The target is a DUF2140 domain-containing protein from Bacillaceae.

Target sequence: MLDKFKQKFNEISKNGVTVPIKPVMLEQLIKRQSGQKDIKVEITTGHLNIRGTTDKNISYMISLKPIHMEKRMIIFEIESLNPTDMNKDEIKILNSPPFSDSTNQTVKMDFNSWDIVKKIPVGKIKSYEMNDGTIKLTLSL

Starting antibody Fv, numbered sequentially along each chain: VH: QVQLQESGPGLVKPSQTLSLTCSFSGFSLSTQDVGVGWIRQPSGKGLEWLAHIDWDDSKHYNPSLKSRLTISKDTSKNQVSLKITSVTAADTAVYFCARLNSSFRYFISWGQGTLVTVSS VL: DIQMTQSTSSLSASVGDRVTITCRASQSVSDVLNWYQQKPGKAVKLLIYWASILYSGVPSRFSGSGSGTDYTLTISSLQQEDFATYFCQQSSSLPWTFGQGTKLEIK

This is the structural model for those sequences.
Amino acid sequence: MLDKFKQKFNEISKNGVTVPIKPVMLEQLIKRQSGQKDIKVEITTGHLNIRGTTDKNISYMISLKPIHMEKRMIIFEIESLNPTDMNKDEIKILNSPPFSDSTNQTVKMDFNSWDIVKKIPVGKIKSYEMNDGTIKLTLSL
Amino acid sequence: QVQLQESGPGLVKPSQTLSLTCSFSGFSLSTQDVGVGWIRQPSGKGLEWLAHIDWDDSKHYNPSLKSRLTISKDTSKNQVSLKITSVTAADTAVYFCARLNSSFRYFISWGQGTLVTVSS
Amino acid sequence: DIQMTQSTSSLSASVGDRVTITCRASQSVSDVLNWYQQKPGKAVKLLIYWASILYSGVPSRFSGSGSGTDYTLTISSLQQEDFATYFCQQSSSLPWTFGQGTKLEIK
């Protein structure tokens, strides 16, 4: 009896919990936390693209490529910044949730920034998919 | 599985109104940041953007033709229509409709086009 | 209006060649520059958007570069299926405008 329950829990834990993160969820959080205007997010296969406008009314676009998973975070390479002569310090979104630990080359996104993820009491990101315009996270033990 | 198909009259006489319909499947104009645009290509010439309509019913027209253009959508039927009034021979072209990412401003999927000839 | 110019209207190359197609804008388009492929009898395909971002499912032999007014599309190793006409298009400001196209012919 107890072994069957452990098997069931292992099977459920092995299969994990999948959570979708949609562009609008990123847009709303980034707007609120950074204060920057006109935040738009596009999720493609292999890229997270963010368009915004600085306090000086300068439009920009950042292309982020996922390279690594760490706990409940994904580490992104900052693959491009447009316009290419943009002062990166004017792009405040990389200095506030859901982002952390920004460098010239990488940034981390902490998925515990969303209650739908934070409410899952245990587990780490086991896999992710960037299909159909969403980030689908699978969390498991 | 995204598909767009243009339909139109084929032949239109000068001074008449050209009516075009884009029927599409695999996406909806109720989806945020989705749009549909019209682009034309006269024989042996380049592409010309005409108009587009967004999910929020925002409409944008090429100013060189604006007084002659009307774009509209029927979201429940997955259709977008374009009318061009007072046509001349200069309006002879292949007409394309295309799915637009309105936030990042690129055309994703295009129909195969429909030829419209303006001739008396 | 922003005029887009593709100075080469036709270009011949062999399978395996590296091919570069250029596009110049009459004023800066701030990297909001897209590339499309047109083949006879087929739907136009998006290749590159925002100057350098490869659209999903497009082969990695395609790449885009440039800034300001000068942009390029590069095919690193030409394949038989790459025979087509290529258009650049700016969507920085309305009206959105296209280059006149570059026809790539394979020997």

Nothing here is measured; all structures and outcomes are computed predictions.

The first mutant combines F to Y at heavy-chain position 104, Y to V at light-chain position 49 and S to N at light-chain position 56. Relative to the starting design, which serves as the template, the set is predicted to be detrimental to binding. The edits add a hydroxyl in CDR-H3, remove a framework ring and put an amide in CDR-L2. Neither design can be placed reliably on the target, so contacts offer no explanation, and no single edit can be blamed.

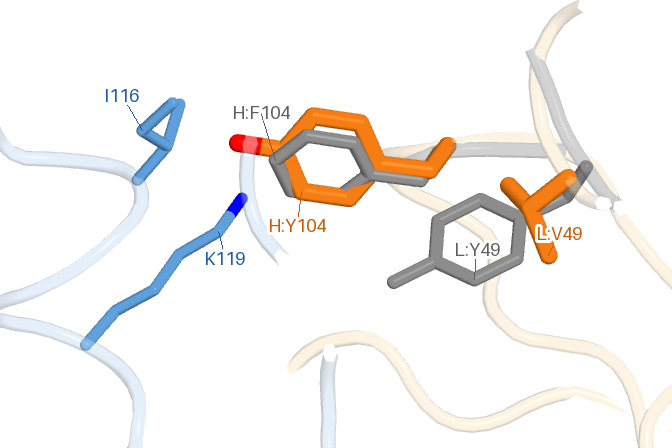
Heavy-chain F to Y at 104 and light-chain Y to V at 49 near target I116 and K119, with the old binder overlaid on the new pose, old side chains gray, new ones orange and target residues blue. Only one of the repeated predictions is pictured each time, with dashes for its possible hydrogen bonds; only those that persist from model to model count as bonds in the text.

Flagging D to N at light-chain position 31: predicted binding is probably indistinguishable from the template's. This CDR-L1 edit removes a negative charge while keeping size and polarity. The pose remains uncertain, and D31 stays.

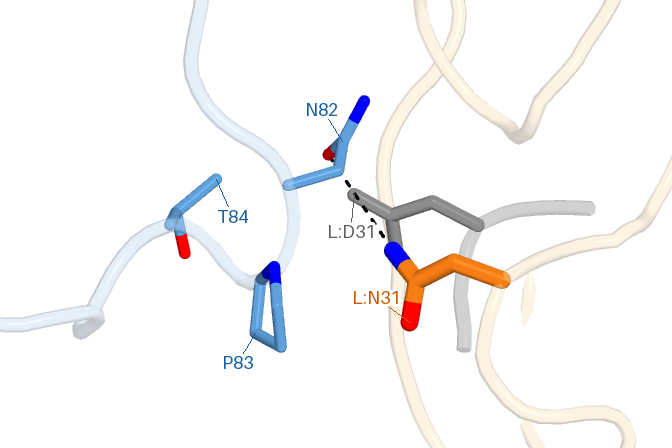
Light-chain D to N at 31, with target N82, P83 and T84.

W to F at light-chain position 50 makes predicted binding weaker. The smaller ring may offer too little surface in CDR-L2, although without a dependable pose this is only a guess from chemistry. The template keeps W50.

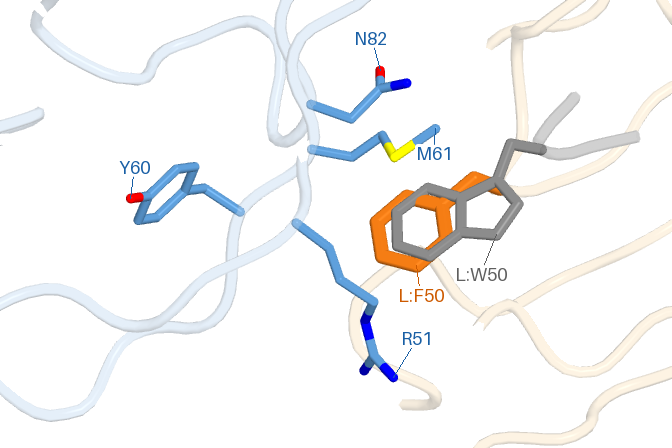
Light-chain W to F at 50, with target R51, Y60, M61 and N82.

I to W at light-chain position 53, compared with the template, is predicted to reduce affinity. A bulky indole replaces a branched aliphatic side chain in CDR-L2. Neither design docks convincingly, so the cause is unresolved, and the edit is dropped.

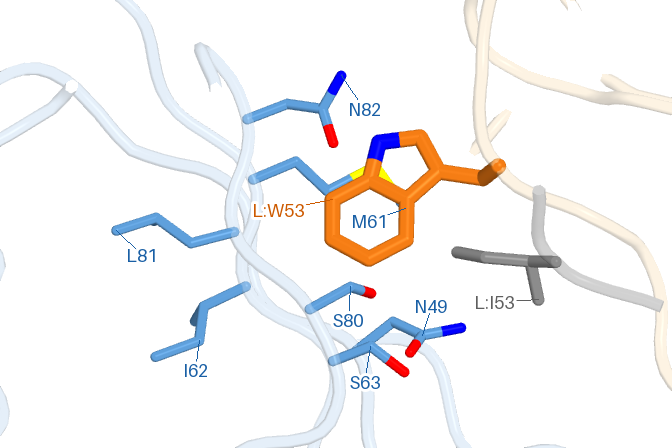
Light-chain I to W at 53, with target residues including N49, M61, S63 and S80.

The mutant with N to A at heavy-chain position 101 is set against the template, and its computed binding is superior. The complex now has a well-defined pose, in which A101 of CDR-H3 only grazes target E42. So slight a contact hardly explains the gain; perhaps the smaller side chain lets the loop settle against the target. This mutant becomes the template.

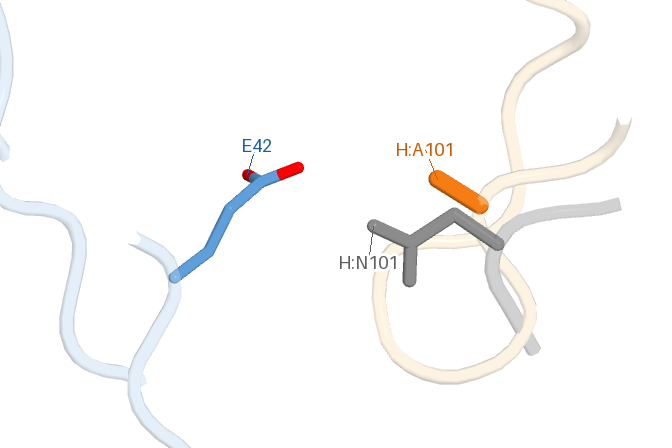
Heavy-chain N to A at 101, with target E42.

D to I at heavy-chain position 33 is expected, relative to the new template, to be highly detrimental to binding. In CDR-H1, D33 forms a salt bridge with target K40, despite lying near the like charge of target E27. Isoleucine cannot pair with lysine, and the mutant has no reliable pose. The attraction apparently outweighs the repulsion, and D33 is kept.

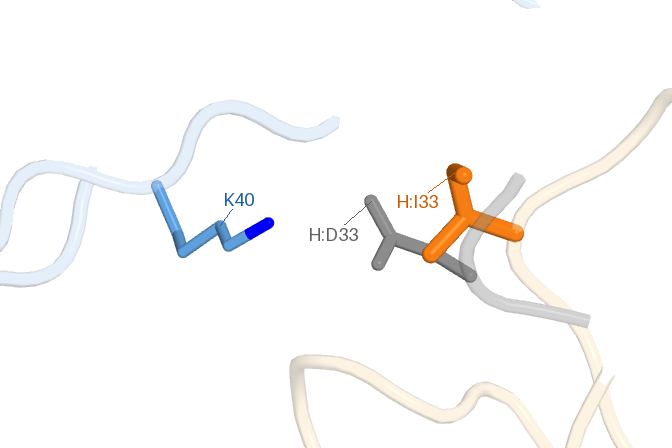
Heavy-chain D to I at 33, overlaid on the template's pose, with target K40.

Flagging Y to F at light-chain position 49: modelled binding is probably far looser than the template's. This framework tyrosine hydrogen-bonds to N49 on a target strand. Phenylalanine keeps the ring and lacks only the hydroxyl, yet the binder's placement becomes uncertain, which suggests that the hydrogen bond helps position it. The tyrosine stays.

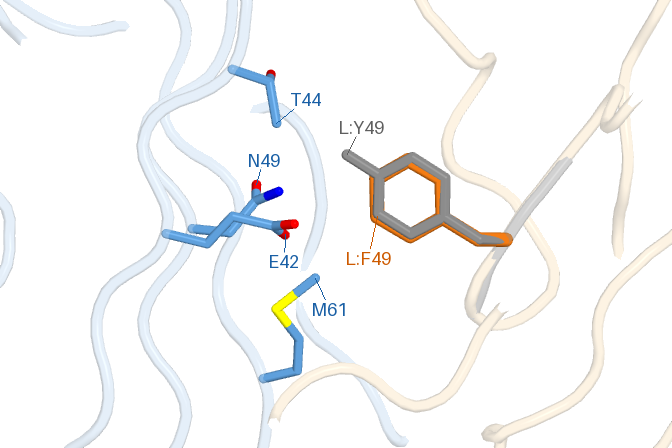
Light-chain Y to F at 49, overlaid on the template's pose, with target E42, T44, N49 and M61.

I to K at heavy-chain position 108 makes predicted binding much stronger. I108, in CDR-H3, has no consistent contact with the target, whereas K108 forms salt bridges with target E42 on a strand and D132 in a loop. A long, flexible, positive side chain seems well suited to reaching these acids. Elsewhere, heavy-chain Q32 gains a hydrogen bond to target E27, and light-chain W50 comes to rest against target N82. The edit joins the template.

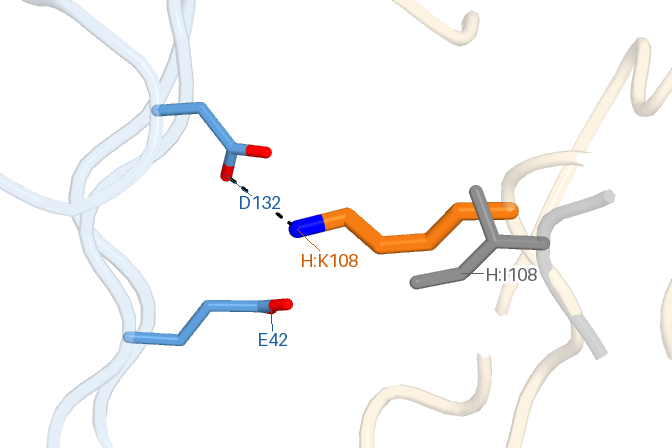
Heavy-chain I to K at 108, with target E42 and D132.

D to V at light-chain position 31, compared with the template, is predicted to reduce affinity sharply. Both side chains lie against target N82, so the local contact does not explain the loss. Farther away, light-chain Y49 gains a hydrogen bond to target E42, but heavy-chain K108 loses its salt bridge to that residue. Heavy-chain Q32 also lets go of target E27, and light-chain W50 leaves target N82. A branched, nonpolar residue here may shift the whole interface. That would fit the neutral result for polar asparagine, though it comes from an earlier template. D31 is retained.

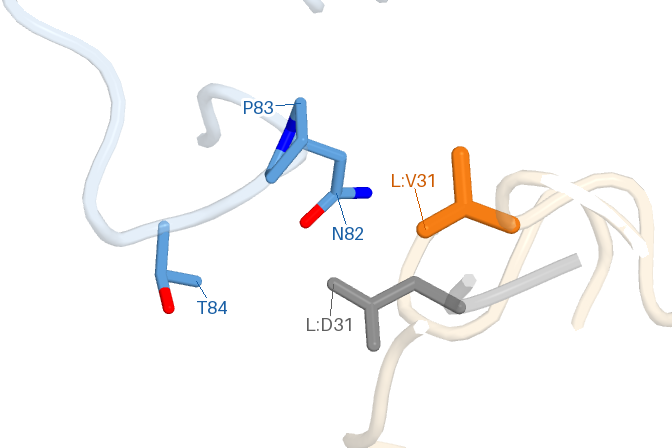
Light-chain D to V at 31, with target N82, P83 and T84.

The mutant with Q to S at heavy-chain position 32 is set against the template, and its computed binding is about the same. Q32, in CDR-H1, hydrogen-bonds to E27 on a target helix, while the shorter serine makes no lasting contact. That bond appears to contribute little, perhaps because water can replace it. The template is unchanged.

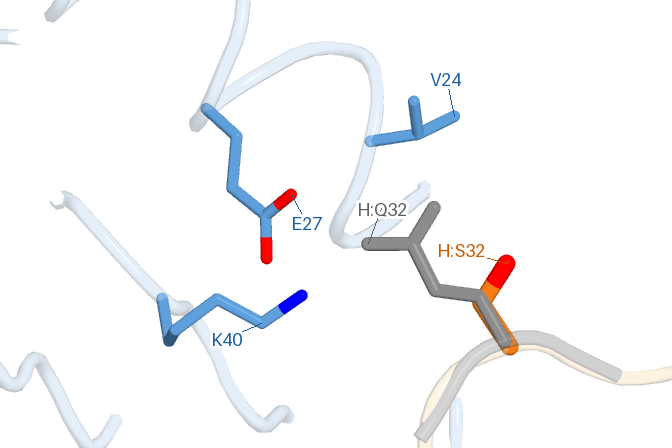
Heavy-chain Q to S at 32, with target V24, E27 and K40.

Together, F to W at heavy-chain position 104, W to N at light-chain position 50 and I to Y at light-chain position 53 are expected to be highly detrimental to binding. In the template, heavy-chain F104 lies across the target's strands, against K40, V41, E42, N49, I50, R51 and M61. Light-chain W50 covers target R51, M61 and N82, and light-chain I53 meets target H47, M61 and S63. The mutant has no trustworthy pose. Enlarging two side chains and shrinking the other plausibly spoils the fit around target M61, but the effects cannot be separated. None of these edits is kept.

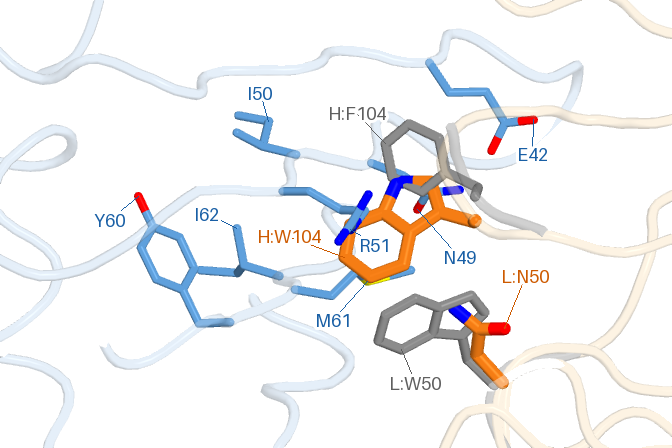
Heavy-chain F to W at 104 and light-chain W to N at 50, overlaid on the template's pose, with target residues including E42, N49, R51 and M61.

Flagging R to Q at heavy-chain position 99: predicted binding is probably looser than the template's. R99, in CDR-H3, forms a salt bridge with target D132, which the neutral glutamine only brushes. Heavy-chain K108 also loses its bridge to target E42, so the arginine may both pair with an acid and help align the loop. R99 stays.

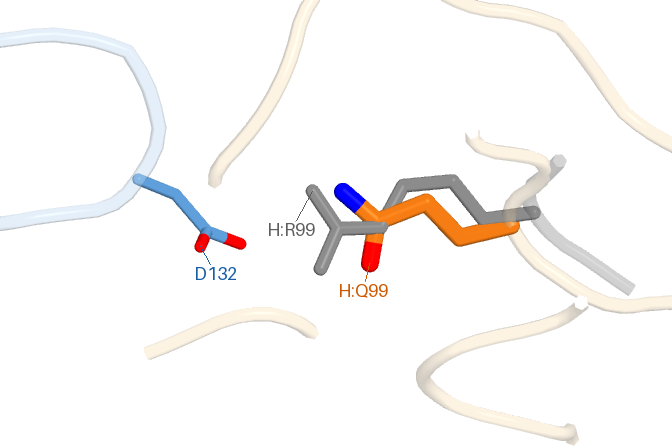
Heavy-chain R to Q at 99, with target D132.

Combining Q to E at heavy-chain position 32, S to A at heavy-chain position 103 and S to G at light-chain position 91 makes predicted binding stronger. Heavy-chain E32 trades the hydrogen bond to target E27 for a salt bridge with target K40, while sitting close to the negative charge of E27. In CDR-H3, A103 keeps the serine's packing against target K40 and its backbone hydrogen bond to target R51. Light-chain position 91, in CDR-L3, has no persistent contact before or after. The new salt bridge is a plausible cause, and the earlier serine at 32 suggests that the old bond is dispensable, but no mutant isolates any of these edits. All three enter the template.

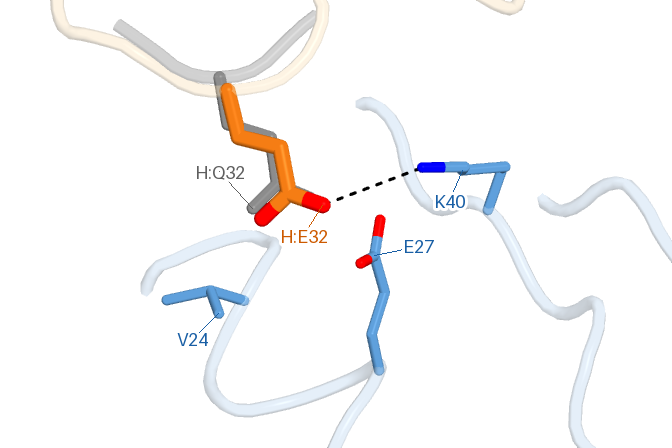
Heavy-chain Q to E at 32, with target V24, E27 and K40.

S to L at light-chain position 52, compared with the template, is predicted to reduce affinity. This CDR-L2 serine scarcely reaches target S80, whereas leucine packs against it. The added contact does not account for the loss, although a hydrophobic side chain may be a poor partner for this polar spot. S52 is kept.

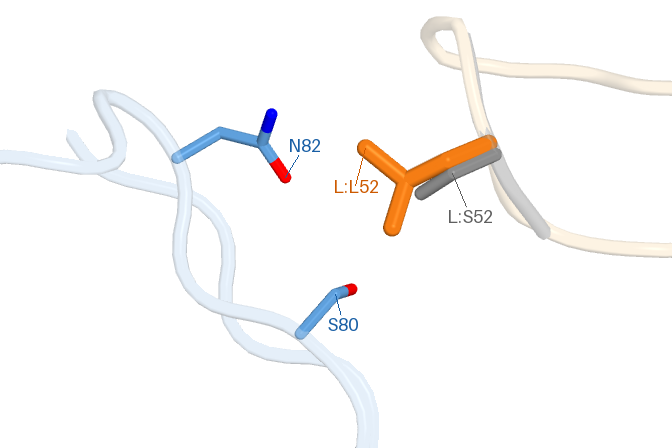
Light-chain S to L at 52, with target S80 and N82.

The best design carries heavy-chain Q to E at 32, N to A at 101, S to A at 103 and I to K at 108, plus light-chain S to G at 91. Its interface is modelled with confidence, and its predicted binding is far stronger than that of the start.

Final sequence: VH: QVQLQESGPGLVKPSQTLSLTCSFSGFSLSTEDVGVGWIRQPSGKGLEWLAHIDWDDSKHYNPSLKSRLTISKDTSKNQVSLKITSVTAADTAVYFCARLASAFRYFKSWGQGTLVTVSS VL: DIQMTQSTSSLSASVGDRVTITCRASQSVSDVLNWYQQKPGKAVKLLIYWASILYSGVPSRFSGSGSGTDYTLTISSLQQEDFATYFCQQGSSLPWTFGQGTKLEIK

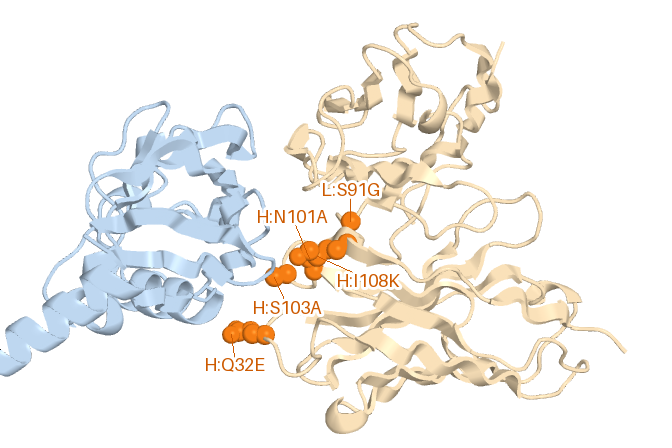
The whole final complex, with the target pale blue, the binder pale orange and side chains that differ from the start as orange spheres.

Against this target, the predictions favor complementary charges around a closely packed center. Heavy-chain positions 99 and 108 do best with long, positive side chains, R99 facing target D132 and K108 reaching both E42 and D132. Target K40 calls for an acid at heavy-chain 33 and possibly another at 32, even with target E27 nearby. Heavy-chain 101 favors the small alanine over asparagine, while heavy-chain 103 bonds through its backbone with either serine or alanine.

The packing comes mainly from aromatic heavy-chain F104 and light-chain W50, with aliphatic light-chain I53 alongside. Tyrosines supply hydrogen bonds: light-chain Y49 to target N49, and the untested heavy-chain Y106 to target E42. The predictions argue against neutralizing heavy-chain D33 or R99, removing the hydroxyl of light-chain Y49, shrinking light-chain W50, enlarging light-chain I53, or placing hydrophobic residues at light-chain 31 and 52. Heavy-chain F104 is also best left alone, although its replacements appear only alongside other edits.